# A nanobody against a calcineurin-like phosphoesterase domain-containing protein

Target: MNAPSHYIFTHKGVDKVVCAHAGIRDDFIGKENKRIKDFCRYGDVAGMDEKGKPIRKDWFLQHQGNLCIVWGHDPKPEPLIVNNTINIDQGLVFGGKLTAYRYPENTFEFVHAIKNYSGKVEDNPLNKKD

Starting nanobody: QVQLVESGGGLVQPGGSLRLSCAASGSVSNLDKMGWYRQAPGEQRESVASMDKDGTATYADSVKGRFTISRDNAKNTVALQMNSLKPEDTAVYYCHALVRRGIILDPYWGQGTQVTVSS

The predicted pose of the binder on its target:
Amino acid sequence: MNAPSHYIFTHKGVDKVVCAHAGIRDDFIGKENKRIKDFCRYGDVAGMDEKGKPIRKDWFLQHQGNLCIVWGHDPKPEPLIVNNTINIDQGLVFGGKLTAYRYPENTFEFVHAIKNYSGKVEDNPLNKKD
Amino acid sequence: QVQLVESGGGLVQPGGSLRLSCAASGSVSNLDKMGWYRQAPGEQRESVASMDKDGTATYADSVKGRFTISRDNAKNTVALQMNSLKPEDTAVYYCHALVRRGIILDPYWGQGTQVTVSS
Repeated sequence: MNAPSHYIFTHKGVDKVVCAHAGIRDDFIGKENKRIKDFCRYGDVAGMDEKGKPIRKDWFLQHQGNLCIVWGHDPKPEPLIVNNTINIDQGLVFGGKLTAYRYPENTFEFVHAIKNYSGKVEDNPLNKKD
Repeated sequence: QVQLVESGGGLVQPGGSLRLSCAASGSVSNLDKMGWYRQAPGEQRESVASMDKDGTATYADSVKGRFTISRDNAKNTVALQMNSLKPEDTAVYYCHALVRRGIILDPYWGQGTQVTVSS
């Protein structure tokens, strides 16, 4: 994959929104290398738990400043806003919904799944706590 | 708003123990995760231990087996028992809490308490 690790969007000449598939650290924004690409692709992962699921670190708690970071990869049943970061992955393939975020209005639009396409019932990531 | 007050920091010799405590006050009806971060000079703040309101704990690899997090949801307190302390554990320790407001999780931080492990 040769796509950029993240995209920076401007509004009225000022950087306002960063989109990164699985999140991004502040010191990575505007830079590109393999470490940054891996972080943005896979997220801030500290190995696996006893059930073989990723142990995800809370990178977003260290985010500072005015940039809004829009991210996903780690599905949540509803959009999750923490510290000016917005998770818009509501797990369409798992029976959730497709989320769009509107800037600058700061609103959400949804298209709901017809069914759970993944086949995961008991380990459905939409049943996880935030 | 929420205020977090830490206590229990100090100076201790290597191999010693300290217990940190943190009390949350204010608008605490929807406390979610609580925990501890630390920051050594010149380093990024790093997660040490956290516990969700269901009692599930997560630890940094560097502290597993030596540190134990505990939480009292009725009193909105979180504590960190730190045993077998090493010089590498020297840092300012910050209490941390997330408060849920619908789809928003609001983070709060204490002012920090110094832990120094030195002979």

The site spans a target strand (Leu80 to Val82) with its flanking loops, nearby Phe108 and Phe110, helical Leu61 and Gln62, and charged residues including Asp58, Lys129 and Asp130. Numbering is sequential along each chain, without an antibody scheme.

All structures and binding verdicts here come from computation, not experiment. Each variant is compared with the parent sequence, the best design so far. Residues belong to the binder unless marked as the target's.

## CDR3 and its neighbouring loops

Thr58 in CDR2 has no steady contact, while Ile104 in CDR3 rests on target Ile81. Judge p.Thr58Asn + p.Ile104Thr: does predicted binding drop? No, it holds steady, and the parent stays. Asn58 finds no partner and Thr104 still meets target Ile81, so a smaller, more polar side chain seems tolerable there.

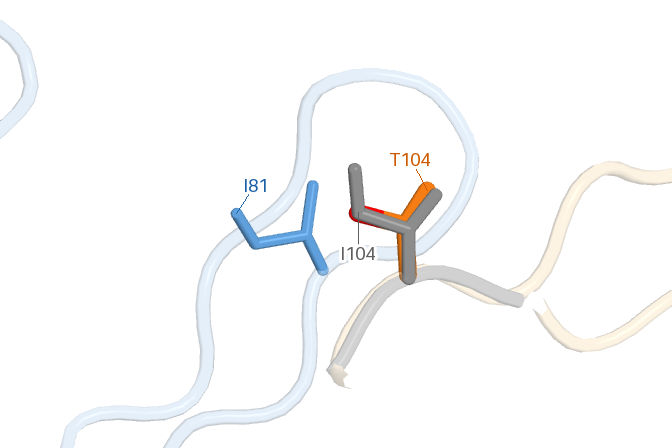
The p.Ile104Thr swap beside target Ile81, with the old side chain gray, the new one orange and target residues blue. In every panel, a dashed line is a polar contact in that particular model; the text goes by what most predictions agree on, which may be fewer bonds.

Ala57 in CDR2 lacks a steady partner, and Pro107 in CDR3 touches target Asn83. Tighter or looser binding after p.Ala57Thr + p.Pro107Leu? Tighter, by prediction, and both swaps carry forward. Thr57 stays off the target, while Leu107 reaches target Leu61 as well as Asn83. Added nonpolar contact is a plausible cause, though neither swap is tested alone.

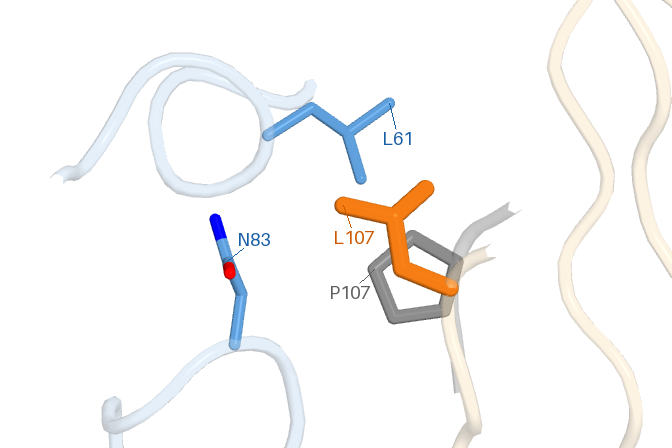
The p.Pro107Leu swap with target Leu61 and Asn83.

In CDR3, His96 grazes target Leu61 and Leu98 packs against it. Is p.His96Tyr + p.Leu98Val likely to strengthen binding? No, it probably weakens it greatly, leaving no reliable pose. Tyrosine may crowd the patch, or the shorter valine may leave a gap.

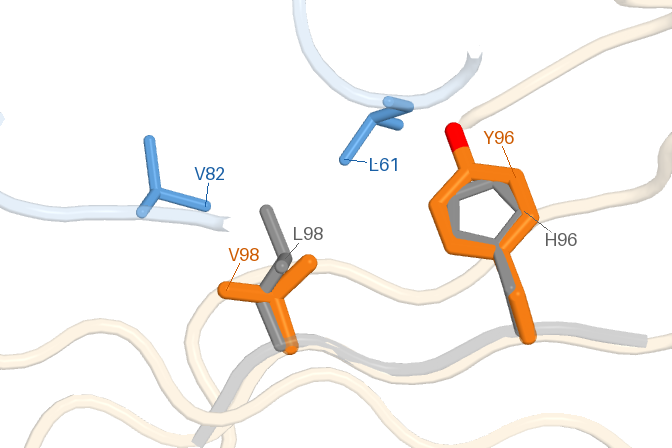
The p.His96Tyr and p.Leu98Val swaps overlaid on the parent's pose, with target Leu61 and Val82.

Thr58 is still free, whereas Leu105 in CDR3 lies against target Leu80 and Val82 and shares a backbone hydrogen bond with target Ile81. Judge p.Thr58Asn + p.Leu105Glu: does predicted binding drop? Yes, steeply, and no dependable pose emerges. Asn58 was tolerated earlier, so suspicion falls on placing a charge among nonpolar side chains.

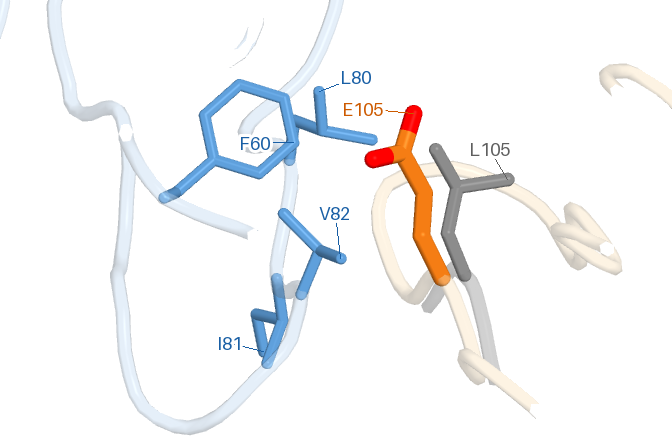
The p.Leu105Glu swap overlaid on the parent's pose, with target Phe60, Leu80, Ile81 and Val82.

Neither Ser29 in CDR1 nor Asp106 in CDR3 touches the target consistently. Tighter or looser after p.Ser29Ala + p.Asp106Asn? Far looser in the model, which cannot place the binder confidently. The contacts do not explain this.

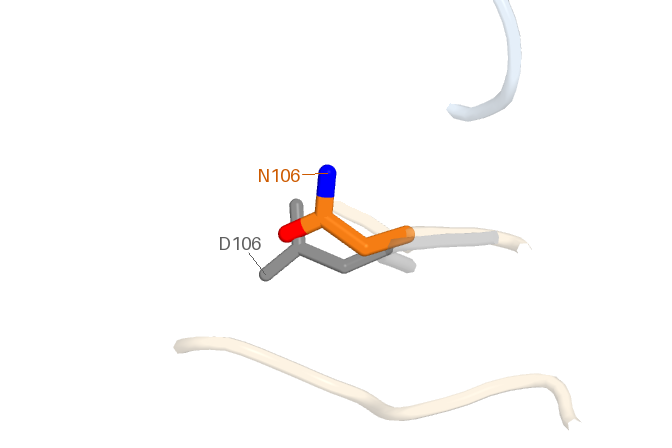
The p.Asp106Asn swap overlaid on the parent's pose, with no target residue near enough to draw.

Asp54 in CDR2 brushes target Lys129, and Arg100 in CDR3 forms a salt bridge with target Asp130. Is p.Asp54Gly + p.Arg100Gly likely to strengthen binding? No, a large loss is predicted, with no trustworthy pose. The glycines remove charges that complement the target and may also make both loops floppier.

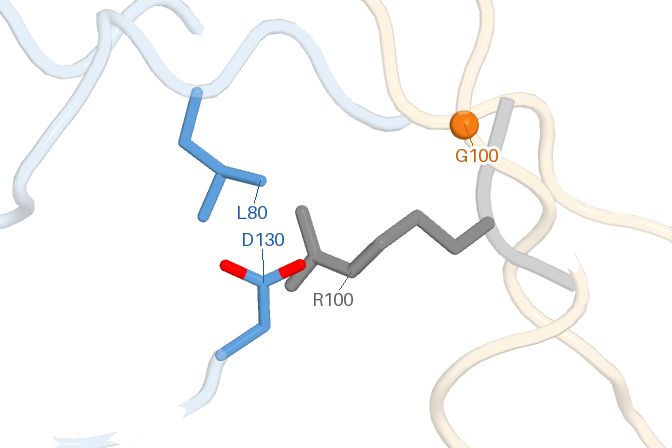
The p.Arg100Gly swap with target Leu80 and Asp130.

Thr58 has no steady partner, and Leu107 sits against target Leu61 and Asn83. Judge p.Thr58Ala + p.Leu107Pro: does predicted binding drop? Yes, it drops. Ala58 makes no contact and Pro107 touches both of leucine's partners, but framework Tyr37 loses target Gln62 and Leu98 loses target Leu61. Leucine at 107 may help seat the surrounding patch.

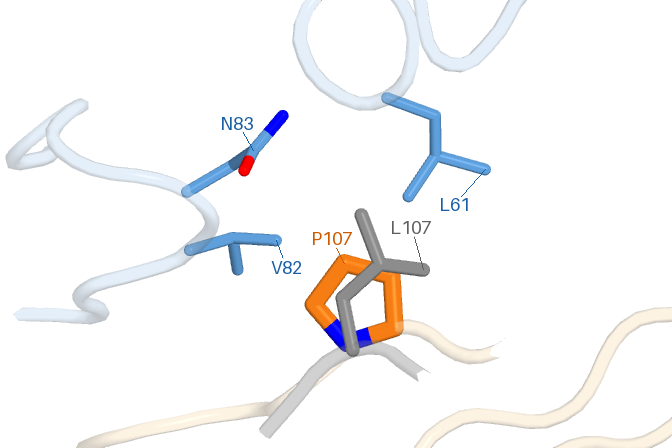
The p.Leu107Pro swap with target Leu61, Val82 and Asn83.

## The target strand and the Leu61 patch

Ile103 in CDR3 touches target Pro79 and Ile81, bonding backbone to backbone with the latter, and Ile104 also leans on target Ile81. Tighter or looser after p.Ile103Trp + p.Ile104Phe? Tighter, as modelled, and this becomes the parent sequence. Trp103 keeps those contacts, hydrogen-bonds to target Glu78 and spreads over target Glu78, Phe108 and Phe110. Phe104 stays on target Ile81. The larger rings probably cover more nonpolar surface, but their contributions cannot be separated.

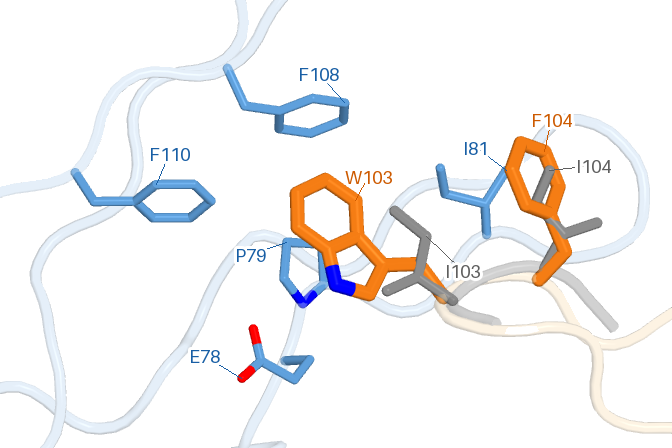
The p.Ile103Trp and p.Ile104Phe swaps with target Glu78, Pro79, Ile81, Phe108 and Phe110.

Thr58 now skims target Ile55, while Trp103 has the broad footprint just described. Is p.Thr58Asp + p.Trp103Ile likely to strengthen binding? No, it is probably neutral, so the parent is retained. Ile103 gives up target Glu78, Phe108 and Phe110, and Arg100 loses packing against target Asp130, but Asp58 gains a salt bridge with target Lys57. These changes may cancel, or tryptophan may matter less than its footprint suggests.

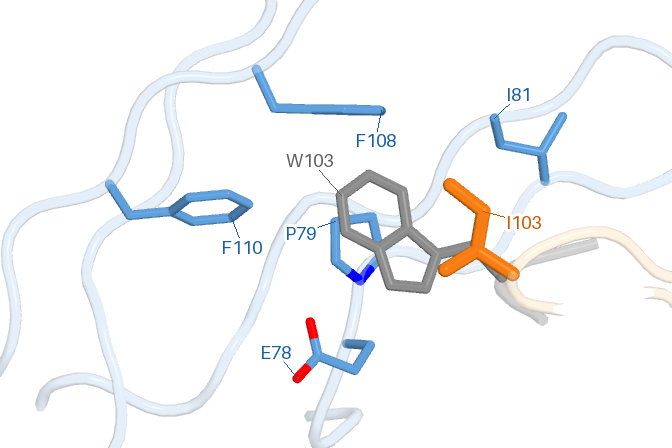
The p.Trp103Ile swap with target Glu78, Pro79, Ile81, Phe108 and Phe110.

Thr56 in CDR2 makes no lasting contact, and Leu98 rests on target Leu61. Judge p.Thr56Asn + p.Leu98Val: does predicted binding drop? Yes, sharply, without a convincing pose. Both variants containing Val98 fare this way, suggesting that leucine's reach matters.

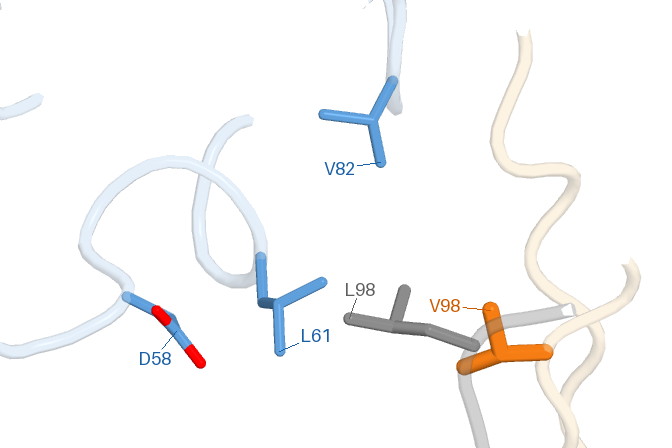
The p.Leu98Val swap with target Asp58, Leu61 and Val82.

## The charged rim and the CDR3 contacts

Lys33 in CDR1 forms a salt bridge with target Asp58, and Asp54 lies against target Lys129. Tighter or looser after p.Lys33His + p.Asp54Glu? Much looser, by prediction, and the pose is uncertain. Glutamate preserves the charge at 54, so the likelier cause is histidine, shorter than lysine and mostly uncharged.

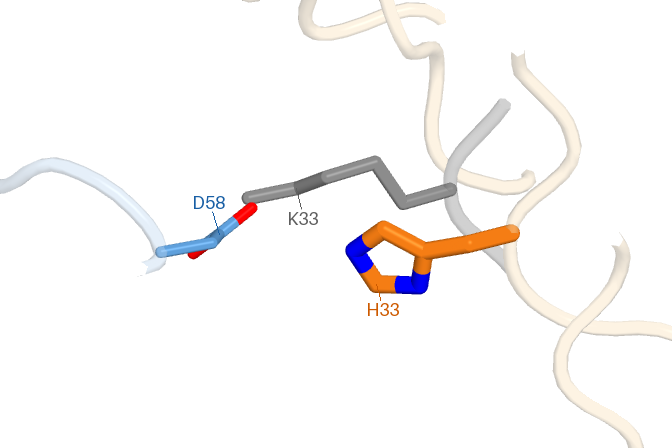
The p.Lys33His swap beside target Asp58.

In the parent, Asp54 meets target Lys129 and Thr56 remains unengaged. Is p.Asp54Tyr + p.Thr56Arg likely to strengthen binding? Yes, likely, and both swaps join the parent sequence. Tyr54 packs against target Lys129, perhaps laying its ring along the lysine's carbon chain, and Arg56 lightly touches target Lys129 and Asp130. Arg100 loses its contact and salt bridge with target Asp130, so that pairing appears dispensable here.

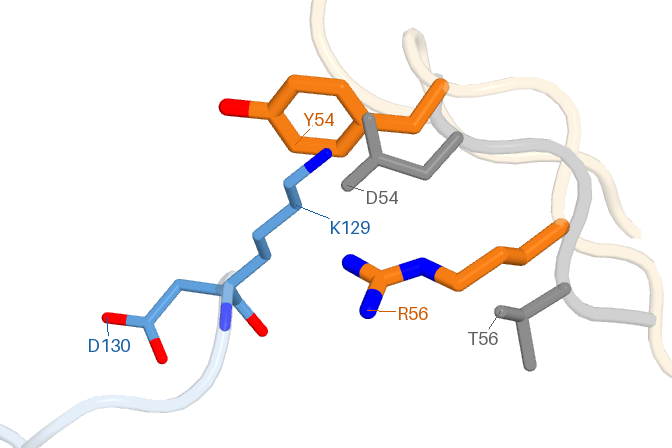
The p.Asp54Tyr and p.Thr56Arg swaps with target Lys129 and Asp130.

Tyr54 rests on target Lys129, and Leu107 on target Leu61 and Asn83. Judge p.Tyr54His + p.Leu107Phe: does predicted binding drop? Yes, heavily, and no reliable placement remains. Phenylalanine may be too bulky for its spot, while histidine offers the lysine a smaller ring.

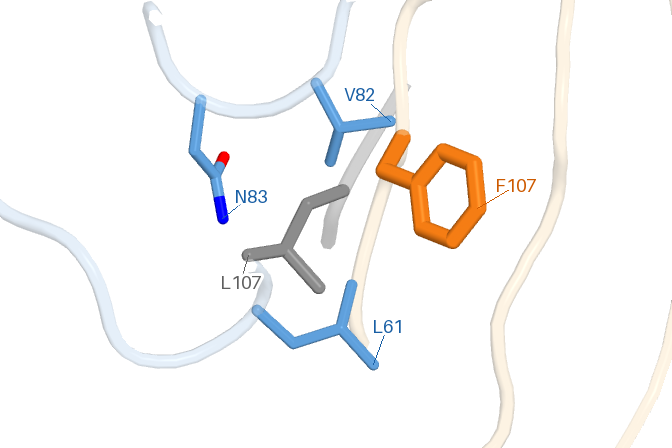
The p.Leu107Phe swap with target Leu61, Val82 and Asn83.

Leu98 and Leu107 both cover target Leu61, and Leu107 also meets target Asn83. Tighter or looser after p.Leu98Asp + p.Leu107Gly? The model says far looser and finds no secure pose. Replacing one leucine with a charge and stripping away the other probably dismantles this nonpolar patch.

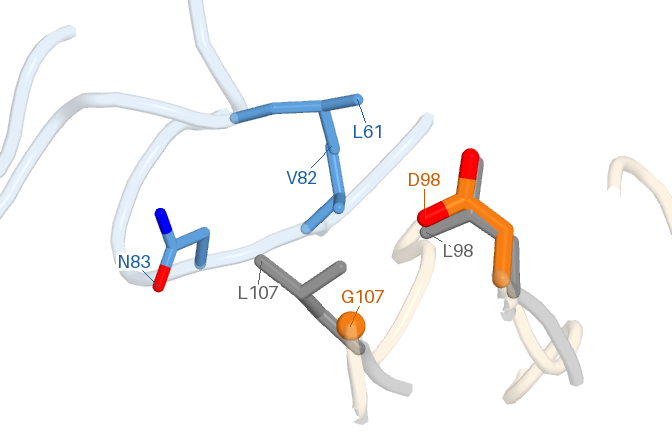
The p.Leu98Asp and p.Leu107Gly swaps overlaid on the parent's pose, with target Leu61, Val82 and Asn83.

Trp103 covers target Glu78, Pro79, Ile81, Phe108 and Phe110, Leu105 covers target Leu80 and Val82, and both bond to the backbone of target Ile81. Is p.Trp103Lys + p.Leu105Thr likely to strengthen binding? No, it probably weakens it greatly, and the binder shifts. Lys103 touches target Thr107, Thr105 touches target Glu109, and their backbone bonds move to target Phe108 and, for Thr105, Phe110. Phe104 picks up target Phe108 while Leu98 leaves target Leu61. Backbone pairing apparently needs nonpolar side chains to hold it on the original strand.

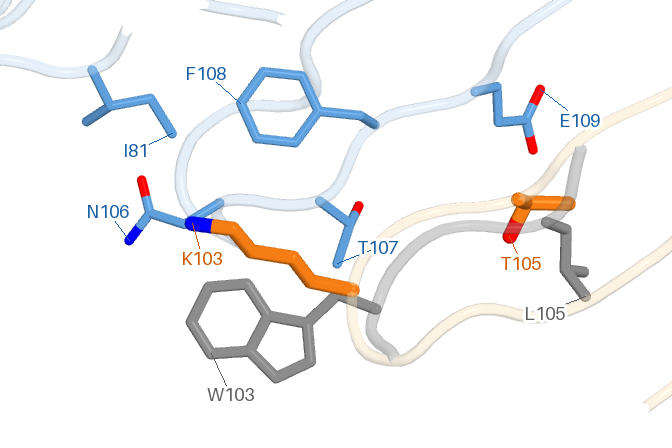
The p.Trp103Lys and p.Leu105Thr swaps, with the parent overlaid on the variant's pose, near target Ile81, Thr107, Phe108 and Glu109.

Leu98 contacts target Leu61, while Leu105 lies along target Leu80 to Val82. Judge p.Leu98Ile + p.Leu105Pro: does predicted binding drop? Yes, severely, with no credible pose. Proline lacks a backbone NH and may disrupt pairing with target Ile81. Isoleucine, branched near the backbone like valine, may also fit poorly at 98.

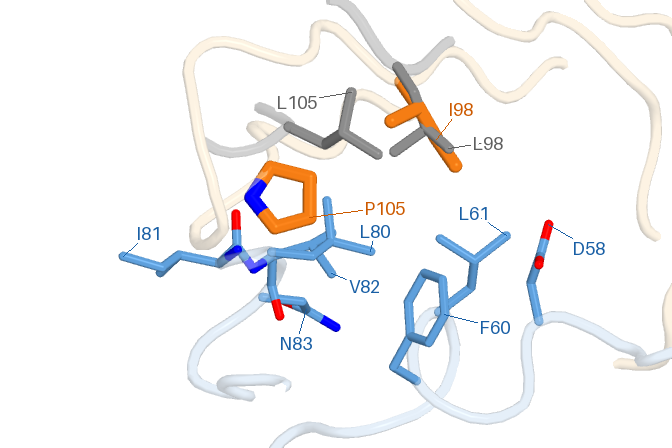
The p.Leu98Ile and p.Leu105Pro swaps overlaid on the parent's pose, with target Leu61, Leu80, Ile81 and Val82.

Lys33 pairs with target Asp58, and Arg56 grazes target Lys129 and Asp130. Tighter or looser after p.Lys33Tyr + p.Arg56Asn? Much looser, as computed, and the binder's position is unresolved. Losing the Lys33 salt bridge is again a plausible cause, although Asn56 also appeared in an earlier variant that fared badly.

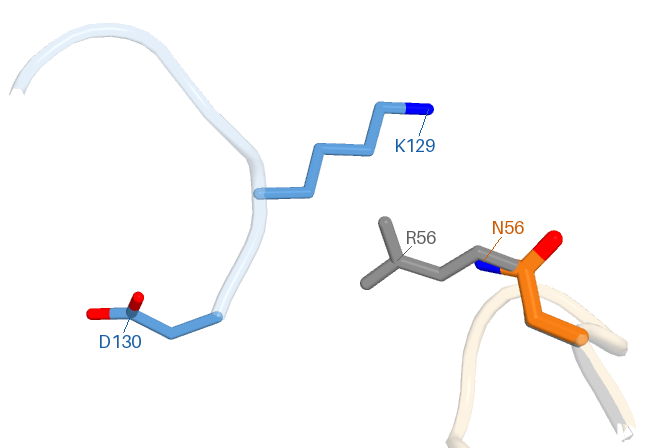
The p.Arg56Asn swap overlaid on the parent's pose, with target Lys129 and Asp130.

Tyr54 lies against target Lys129, and Phe104 against target Ile81. Is p.Tyr54His + p.Phe104Tyr likely to strengthen binding? No, it probably weakens it. Both contacts persist and His54 adds a hydrogen bond to the backbone of target Asp130, but Trp103 loses its packing on target Ile81. The new bond may not repay the lost nonpolar contact.

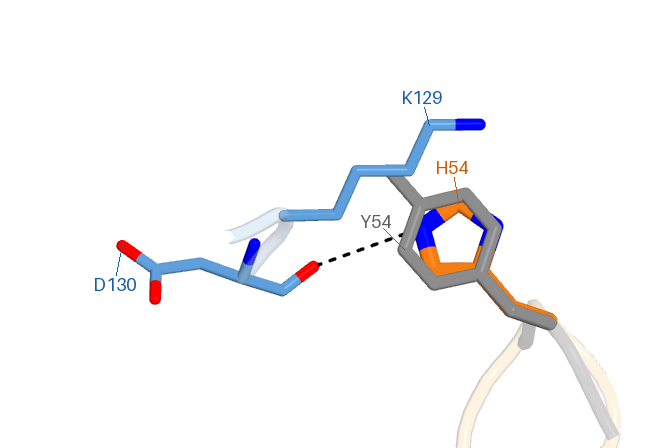
The p.Tyr54His swap with target Lys129 and Asp130.

## What the target wants

The best design carries p.Asp54Tyr + p.Thr56Arg + p.Ala57Thr + p.Ile103Trp + p.Ile104Phe + p.Pro107Leu. It is predicted to bind far better than the start, with moderate confidence in the interface.

Its sequence: QVQLVESGGGLVQPGGSLRLSCAASGSVSNLDKMGWYRQAPGEQRESVASMDKYGRTTYADSVKGRFTISRDNAKNTVALQMNSLKPEDTAVYYCHALVRRGWFLDLYWGQGTQVTVSS

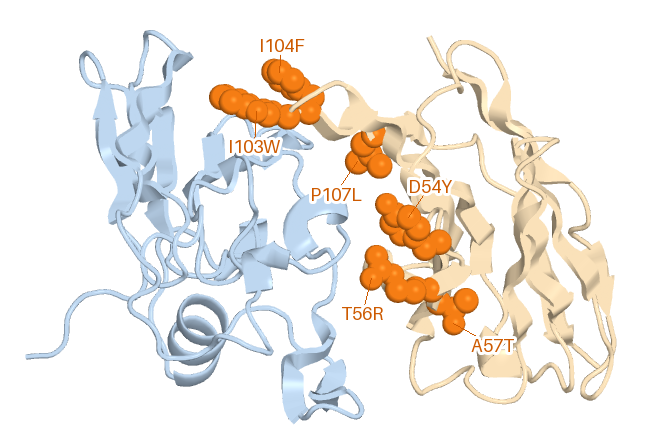
The final complex, with the target pale blue, the binder pale orange and side chains that differ from the start as orange spheres.

The predictions favor a nonpolar CDR3 whose backbone pairs with target Ile81. That means tryptophan or isoleucine at 103, phenylalanine at the more permissive 104, and leucine at 105 against target Leu80 and Val82. Around target Leu61 they favor leucines at 98 and 107, alongside His96 and Tyr37, with framework Arg45 hydrogen-bonding to target Gln62. At the rim they favor Lys33 opposite target Asp58, and Tyr54 with Arg56 near target Lys129.

Because swaps come in pairs, individual blame is an inference. Still, the predictions argue against polar or charged residues at 103 and 105, proline at 105, histidine at 54, and replacing Lys33, Leu98 or Leu107. Even Ser29 and Asp106, with no steady target contact, are safer left alone.